# A minibinder interface with a putative Photobacterium aldolase

The starting design was a 70-residue minibinder that laid its first helix and an aspartate-rich loop against the putative 4-hydroxy-4-methyl-2-oxoglutarate aldolase of Photobacterium profundum.

Starting design: SLPFYDGGEPPPRGSAPWRYFAAYLQFLLRRRARHERYGPGAVDDDDDDDSPFSAEDQAEIELLRRILSQ

Target: MNDLLPDLCDHYEQDVRWLPLVLNDYGGKKIFYGEVVTLRCFEDNSLVRDIVSQDGTGKVLFIDGHASYNGALLGDQLALLAVKNGWQGIVINGTARDVGTLATLDLGVKALGTCPYKTVKRQTGDMNVTMTVAHTMIYPGDYLYADLNGILLSKQSLDLSVL

Predicted structure:
Amino acid sequence: MNDLLPDLCDHYEQDVRWLPLVLNDYGGKKIFYGEVVTLRCFEDNSLVRDIVSQDGTGKVLFIDGHASYNGALLGDQLALLAVKNGWQGIVINGTARDVGTLATLDLGVKALGTCPYKTVKRQTGDMNVTMTVAHTMIYPGDYLYADLNGILLSKQSLDLSVL
Amino acid sequence: SLPFYDGGEPPPRGSAPWRYFAAYLQFLLRRRARHERYGPGAVDDDDDDDSPFSAEDQAEIELLRRILSQ
């Protein structure tokens, strides 16, 4: 399977919402989906570690970094931890680093771009919050579906066996 | 202990578990080299708040080298 989202739009038109945010794919998994966990932070990725250290089976982390390019919110160590803990993907309104390594991992990674610098670690940010990104509401517990076409959100898990 | 490995057959080269082990080994080797050159506590620990390079880290390097050599 190379494309998921067009089929979801055709079959589940009334259930899916388009997130019109243009992101680059840096992870080794190009199609990924799961229950959304939210983080809002600004140039401080310390809470990313706390989140990806937990069981992420069937989950996608959405990080609203306020579109800042001043420090990567994800690098190879946290991506390795996310893979270890079963995270399906990480979507970043911000930047990533170590993207050569990220491309080898069984993890979805979407970000605005790259930045080779790390952030400070001040334990700031808001976990499990409702966010607005690209004029689109993202709720904790939404379901996110991603491929090279972009991102769809749904209030409920979608049956993929009928596609 | 290592995820995706139960002590049996090593994963096929190029599989998802194999790629994870290769990336994790490179991370551990960079961490070891940083500690050897700069000592504990003087190193910029990328996205972590880790302890110094440990005997457990060294044991994992040795295991990963065996796994990846097959």

On that helix, binder residues Y20, Y24 and F27 covered a helical patch of the target formed by Q77, L80 and V83. To either side, binder R19 hydrogen-bonded to the backbone of target T104, and binder R30 paired with target D76. In the loop, binder D49 formed a salt bridge with target R49. All structures and binding outcomes described here were computed, and none was checked by experiment.

## The first helix and the acidic loop

The first variant combined A to V at position 16 with D to Q at position 48, and it scored below the starting design. On the helix, V16 touched target D106 as alanine had. In the loop, Q48 reached target L78 and K121 and made a backbone hydrogen bond to target R49, which the aspartate had only grazed. These added contacts did not explain the loss, and neither substitution was kept.

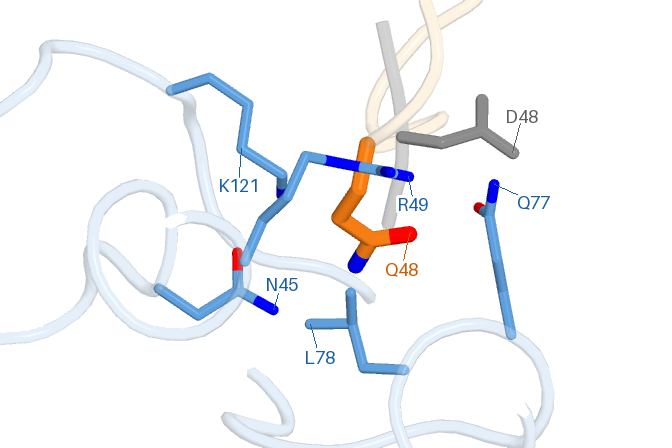
D to Q at binder position 48, with the old side chain in gray, the new one in orange, and target N45, R49, Q77, L78 and K121 in blue. Here and below, any dashes link polar atoms that lie close in one sampled model; the text follows the consensus of the predictions, so the two can differ.

R to N at position 19, together with F to I at position 27, gave a slight predicted gain and became the working design. The shorter asparagine preserved the hydrogen bond to the target T104 backbone. Isoleucine retained the ring's contacts with target Q77 and L80 and added D76, while binder A23 settled against target L80. Smaller side chains may have let the helix sit closer, although neither substitution was tested alone.

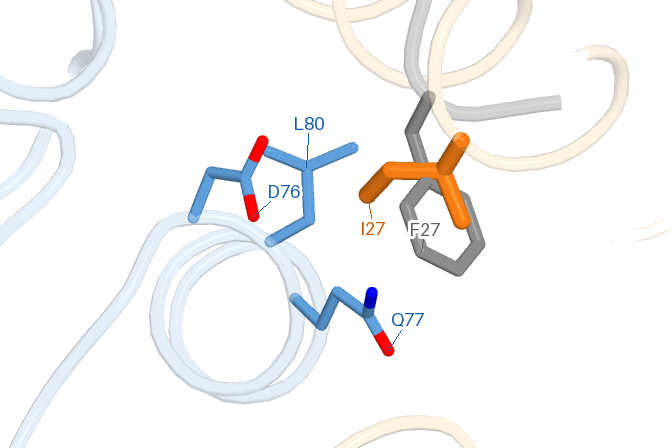
F to I at position 27, beside target D76, Q77 and L80.

With A to V at position 23 and D to N at position 49, computed binding held about level, so the working design stood. Valine extended the alanine's contact with target L80 to T101 and L105, whereas loop residue 49 left target Q77. There appeared to be room for a larger nonpolar group at position 23, without a net benefit in this pairing.

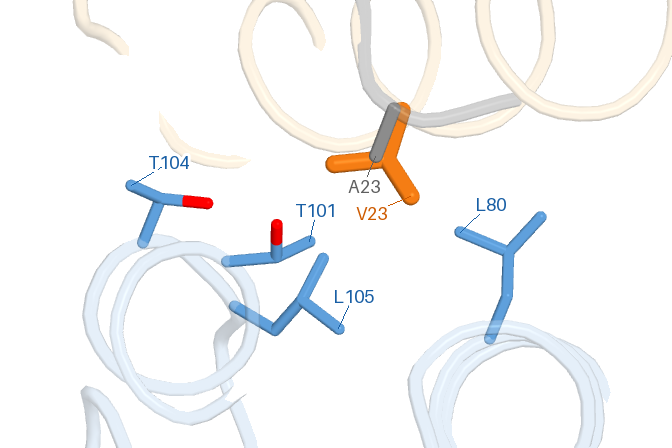
A to V at position 23, with target L80, T101, T104 and L105.

Y to L at position 24 and E to Q at position 60 made little predicted difference and were not retained. Leucine lay against target L80 as tyrosine had, suggesting that this contact did not require an aromatic ring. Position 60, on the second helix, had no stable target partner in either form.

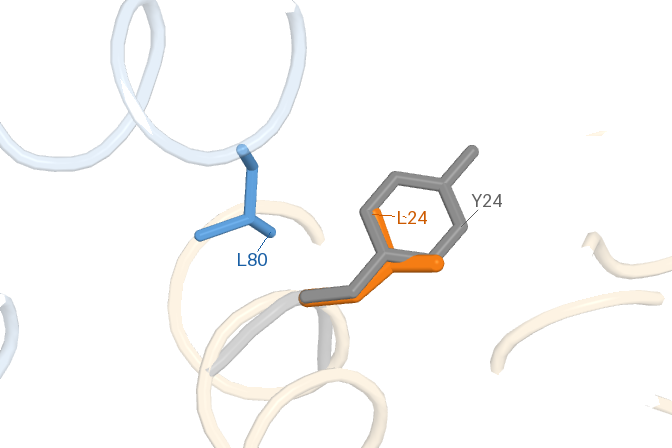
Y to L at position 24, next to target L80.

A variant carrying A to P at position 16 and D to P at position 50 scored above the working design and replaced it. Residue 16 still only brushed target D106, and loop residue 50 lost its marginal contact with target R49. Nearby, binder D49 gained a salt bridge to target R49, and binder D47 a hydrogen bond to target Q77. Proline restricts the backbone, so the gain may have come from better shaping of the helix start or the loop.

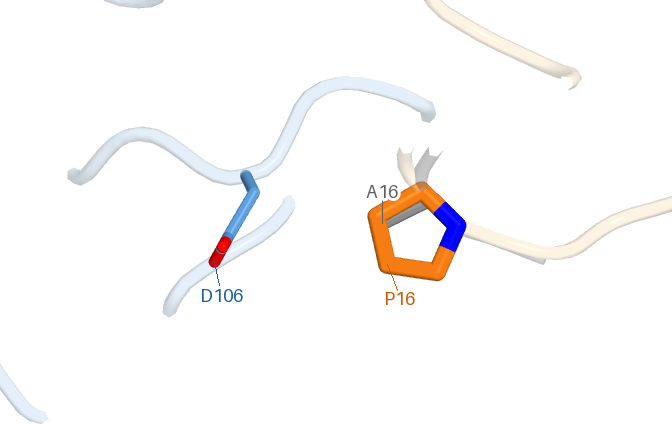
A to P at position 16, near target D106.

When Y to L at position 24 was paired with V to D at position 43, computed binding went down and the variant was dropped. Leucine again met target L80, and loop position 43 had no lasting contact before or after. However, binder D44 lost its salt bridge to target K118. Because L24 had been tolerated earlier, the extra charge beside an already acidic stretch was the likelier cause, though the background had also changed.

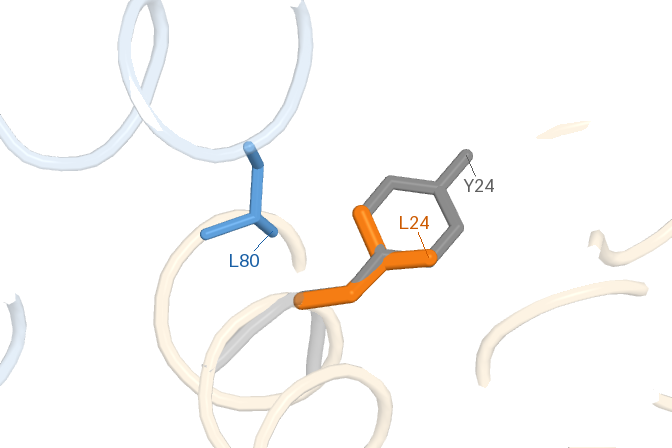
Y to L at position 24, shown with target L80.

## Contacts around target T104, K118 and Q77

Y to F at position 5 with N to R at position 19 scored on a par with the working design, which was retained. Position 5, in the N-terminal loop, stayed clear of the target. Arginine made the same hydrogen bond to the target T104 backbone as asparagine, consistent with either side chain serving as a donor.

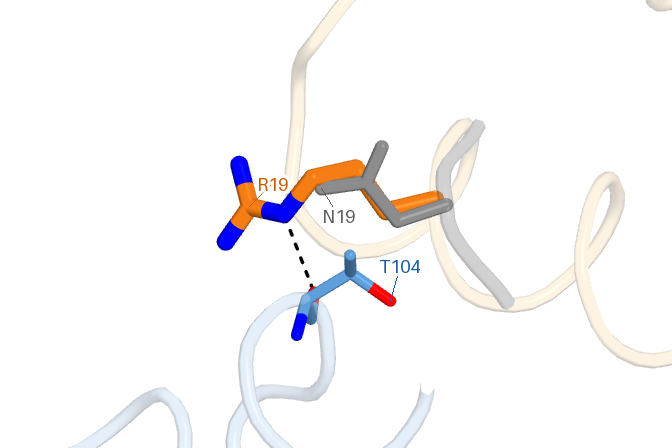
N to R at position 19, beside target T104.

Computed binding was essentially unchanged by D to A at position 44 and L to I at position 64, and neither was carried forward. Alanine removed a salt bridge from the loop to target K118, but binder D46 and D47 both formed new ones to that lysine. Neighboring aspartates thus seemed able to cover for one another. Position 64, on the second helix, remained outside the interface.

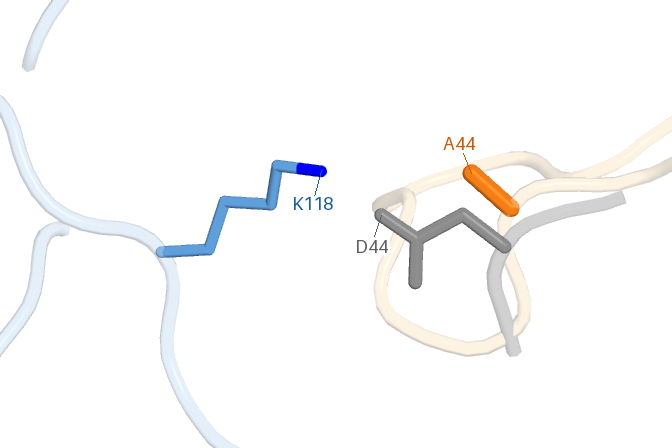
D to A at position 44, near target K118.

N to S at position 19 and D to K at position 49 produced a predicted loss and were discarded. Serine still touched target T104 but lacked the hydrogen bond to its backbone, perhaps because it was too short. Lysine gave up the salt bridge to target R49, whose charge it shared, and found no other partner. Either change could have contributed.

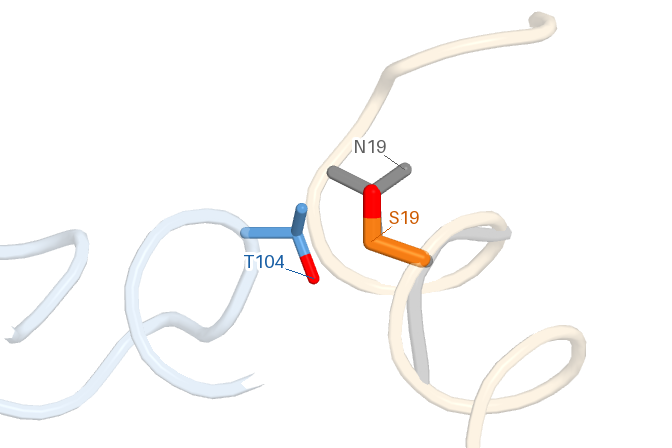
N to S at position 19, with target T104.

The variant with Y to V at position 24 and I to Q at position 27 scored below the working design and was set aside. Valine maintained contact with target L80. Glutamine hydrogen-bonded to target Q77 and touched L80, but lost the isoleucine's contact with target D76, while binder P3 and Y20 separated from target K84. The new polar bond may not have compensated for a smaller nonpolar surface on the helix.

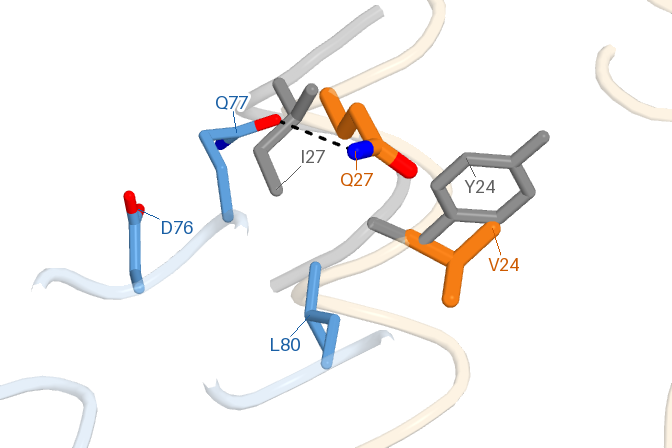
I to Q at position 27 and Y to V at position 24, facing target D76, Q77 and L80.

Combining E to Q at position 9 with N to R at position 19 brought no clear predicted change, leaving the working design in place. Loop position 9 had no persistent target contact with or without its charge. Arginine once more reproduced the asparagine's bond to the target T104 backbone.

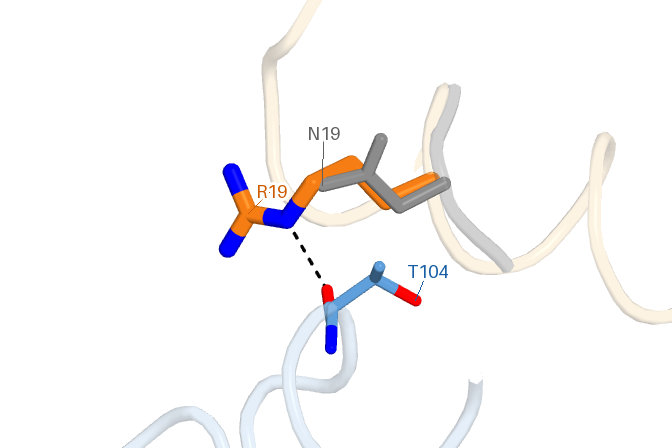
N to R at position 19, shown with target T104.

P to K at position 16 and D to W at position 49 left computed binding about where it was and were not adopted. Lysine turned a glancing contact with target D106 into a salt bridge. Tryptophan exchanged the salt bridge to target R49 for contacts with target Q77 and L81, including a backbone hydrogen bond to Q77. Gains and losses may have balanced, and an acid at position 49 appeared dispensable in this combination.

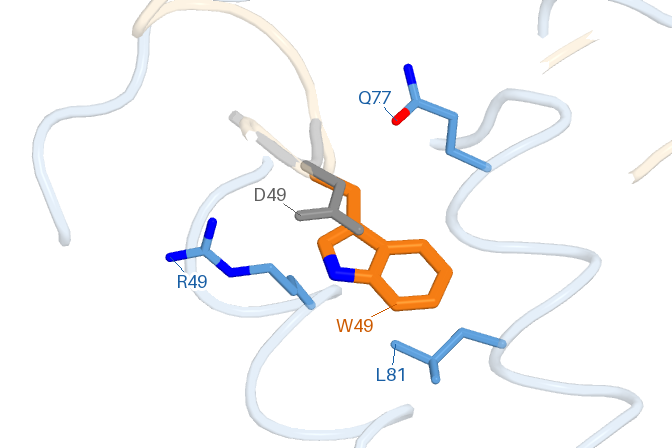
D to W at position 49, among target R49, Q77 and L81.

## The helix near target T101 and the loop backbone

Computed binding went up with Q to R at position 26 and D to P at position 45, and this variant became the working design. The longer arginine reached from the helix to hydrogen-bond with target T101, where glutamine had made no stable contact. Loop residue 45 only skimmed target K121 in either form, but binder D47 gained a salt bridge to target K118. The new bond, a stiffer and less acidic loop, or both could account for the gain.

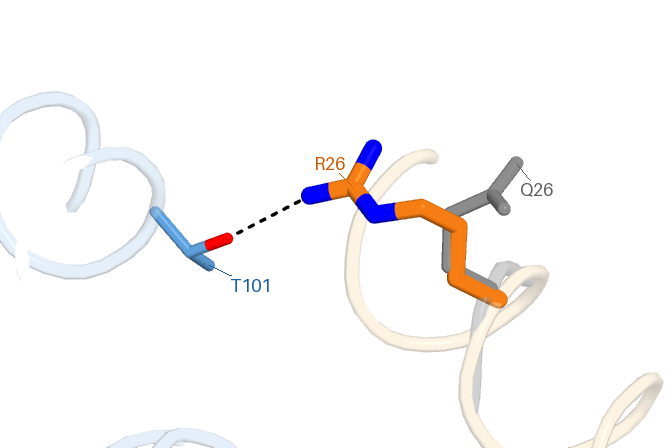
Q to R at position 26, beside target T101.

A to V at position 23 with Y to R at position 24 scored level with the working design and was not kept. Valine again added target T101 and L105 to its contacts, while binder R26 lost its bond to T101, possibly through crowding. Arginine at position 24 stayed against target L80, presumably using the nonpolar part of its side chain.

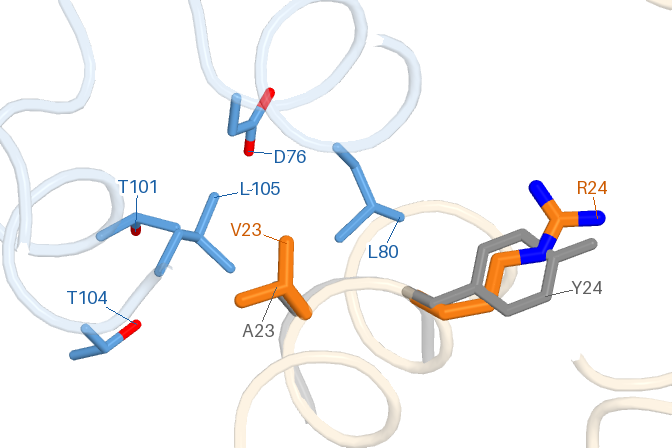
A to V at position 23 and Y to R at position 24, with target D76, L80, T101, T104 and L105.

N to Y at position 19 and P to E at position 50 led to a large predicted loss and were rejected. The bulky tyrosine rested on target T104 without the backbone hydrogen bond, and binder R26 lost its bond to target T101. Glutamate gained a salt bridge to target R49, which proline had scarcely touched. A disturbed helix and a more flexible loop may have outweighed that attraction.

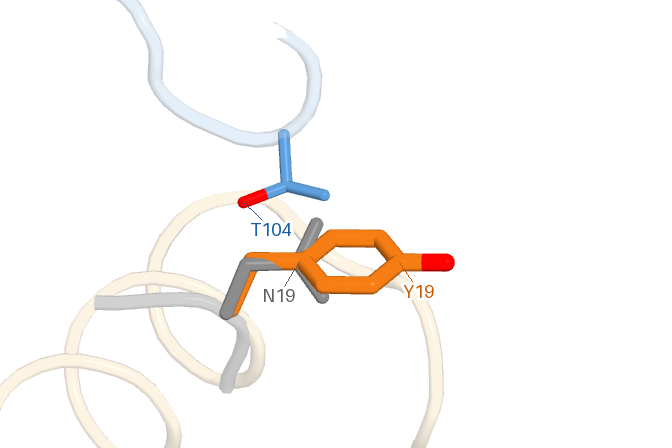
N to Y at position 19, next to target T104.

For Y to R at position 38 and S to R at position 69, the predicted effect was negligible, and the working design stayed. These positions, on the first and second helices respectively, had no stable target contact before or after, so the added positive charges found no direct partner.

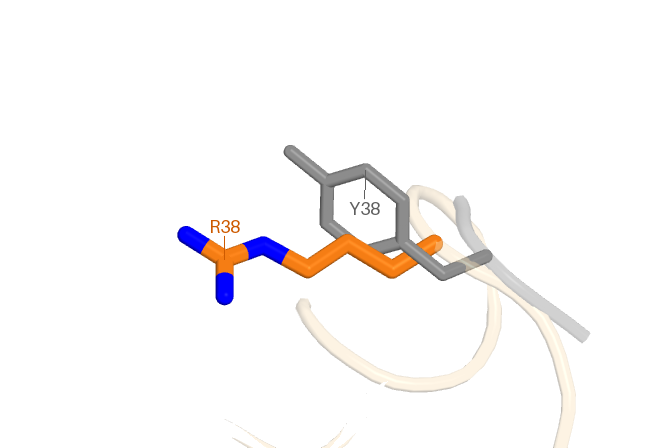
Y to R at position 38, with no target residue close enough to be drawn.

N to R at position 19 and P to D at position 50, both returns to starting residues, scored below the working design and were not retained. Arginine preserved the bond to target T104, and aspartate formed a salt bridge with target R49, but binder D46 and D47 lost contacts with target K118. As R19 had twice been tolerated, removal of the proline was the more plausible cause, although binder R26 also lost its bond to target T101.

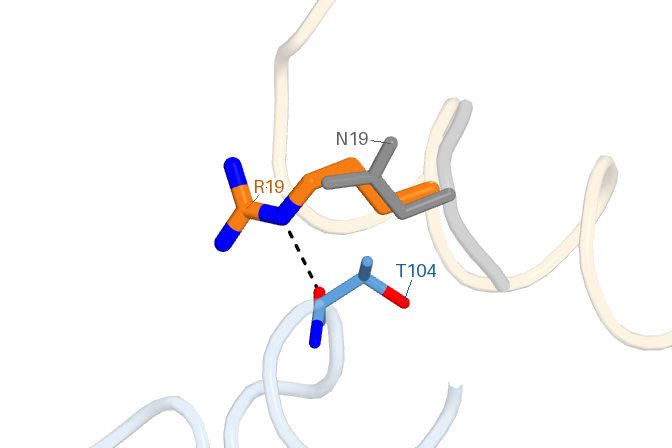
N to R at position 19, near target T104.

P to D at position 45 with D to T at position 46 gave a slight predicted loss, so the working design was kept. Residue 45 remained at the fringe of target K121. Threonine preserved the backbone hydrogen bond to target K121 and added a hydrogen bond to target K118, while binder I27 slipped off target L80. The result fitted a modest benefit from proline at position 45 without isolating it.

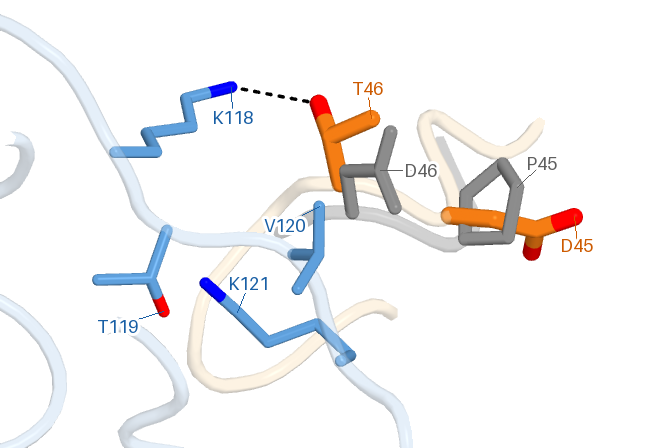
D to T at position 46 and P to D at position 45, along target K118, T119, V120 and K121.

## The interface as a whole

The best design scored far above the start, and its interface was predicted with confidence. It carried P16, N19, R26 and I27 on the first helix, with P45 and P50 in the loop.

Final design: SLPFYDGGEPPPRGSPPWNYFAAYLRILLRRRARHERYGPGAVDPDDDDPSPFSAEDQAEIELLRRILSQ

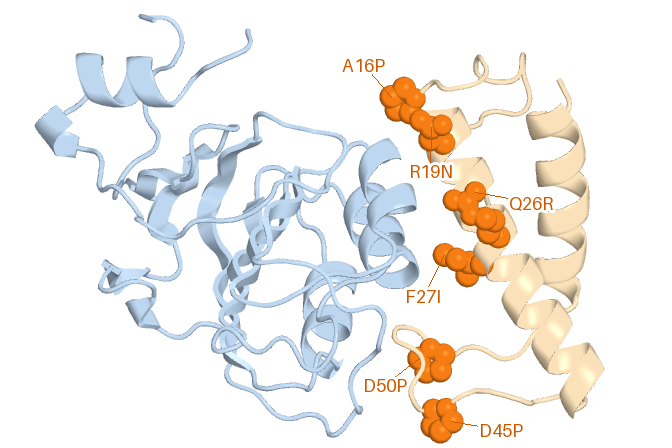
The final complex, with the target in pale blue, the binder in pale orange and side chains that differ from the start as orange spheres.

The predictions favored a largely nonpolar helix face over target L80, supplied by binder Y20, A23, Y24 and I27, with binder P3 and F4 covering target K84 and V83. Position 24 tolerated leucine or arginine in some pairings. Around this core, the favored polar groups were a donor at position 19 that reached the target T104 backbone (asparagine or arginine), R26 toward target T101, and R30 opposite target D76.

In the loop, the predictions favored aspartates at positions 44 and 46 to 49, facing target K118, K121 and R49, although individual acids were sometimes replaceable. Prolines at positions 45 and 50 accompanied predicted gains despite making little contact, probably by shaping the loop.

Since substitutions were tested in pairs, the choices to avoid remain tentative: serine or tyrosine at 19, valine at 24 with glutamine at 27, glutamine at 48, lysine at 49, an extra acid at 43, and acids in place of the loop prolines. An added salt bridge or hydrogen bond was not, by itself, a reliable sign of better computed binding.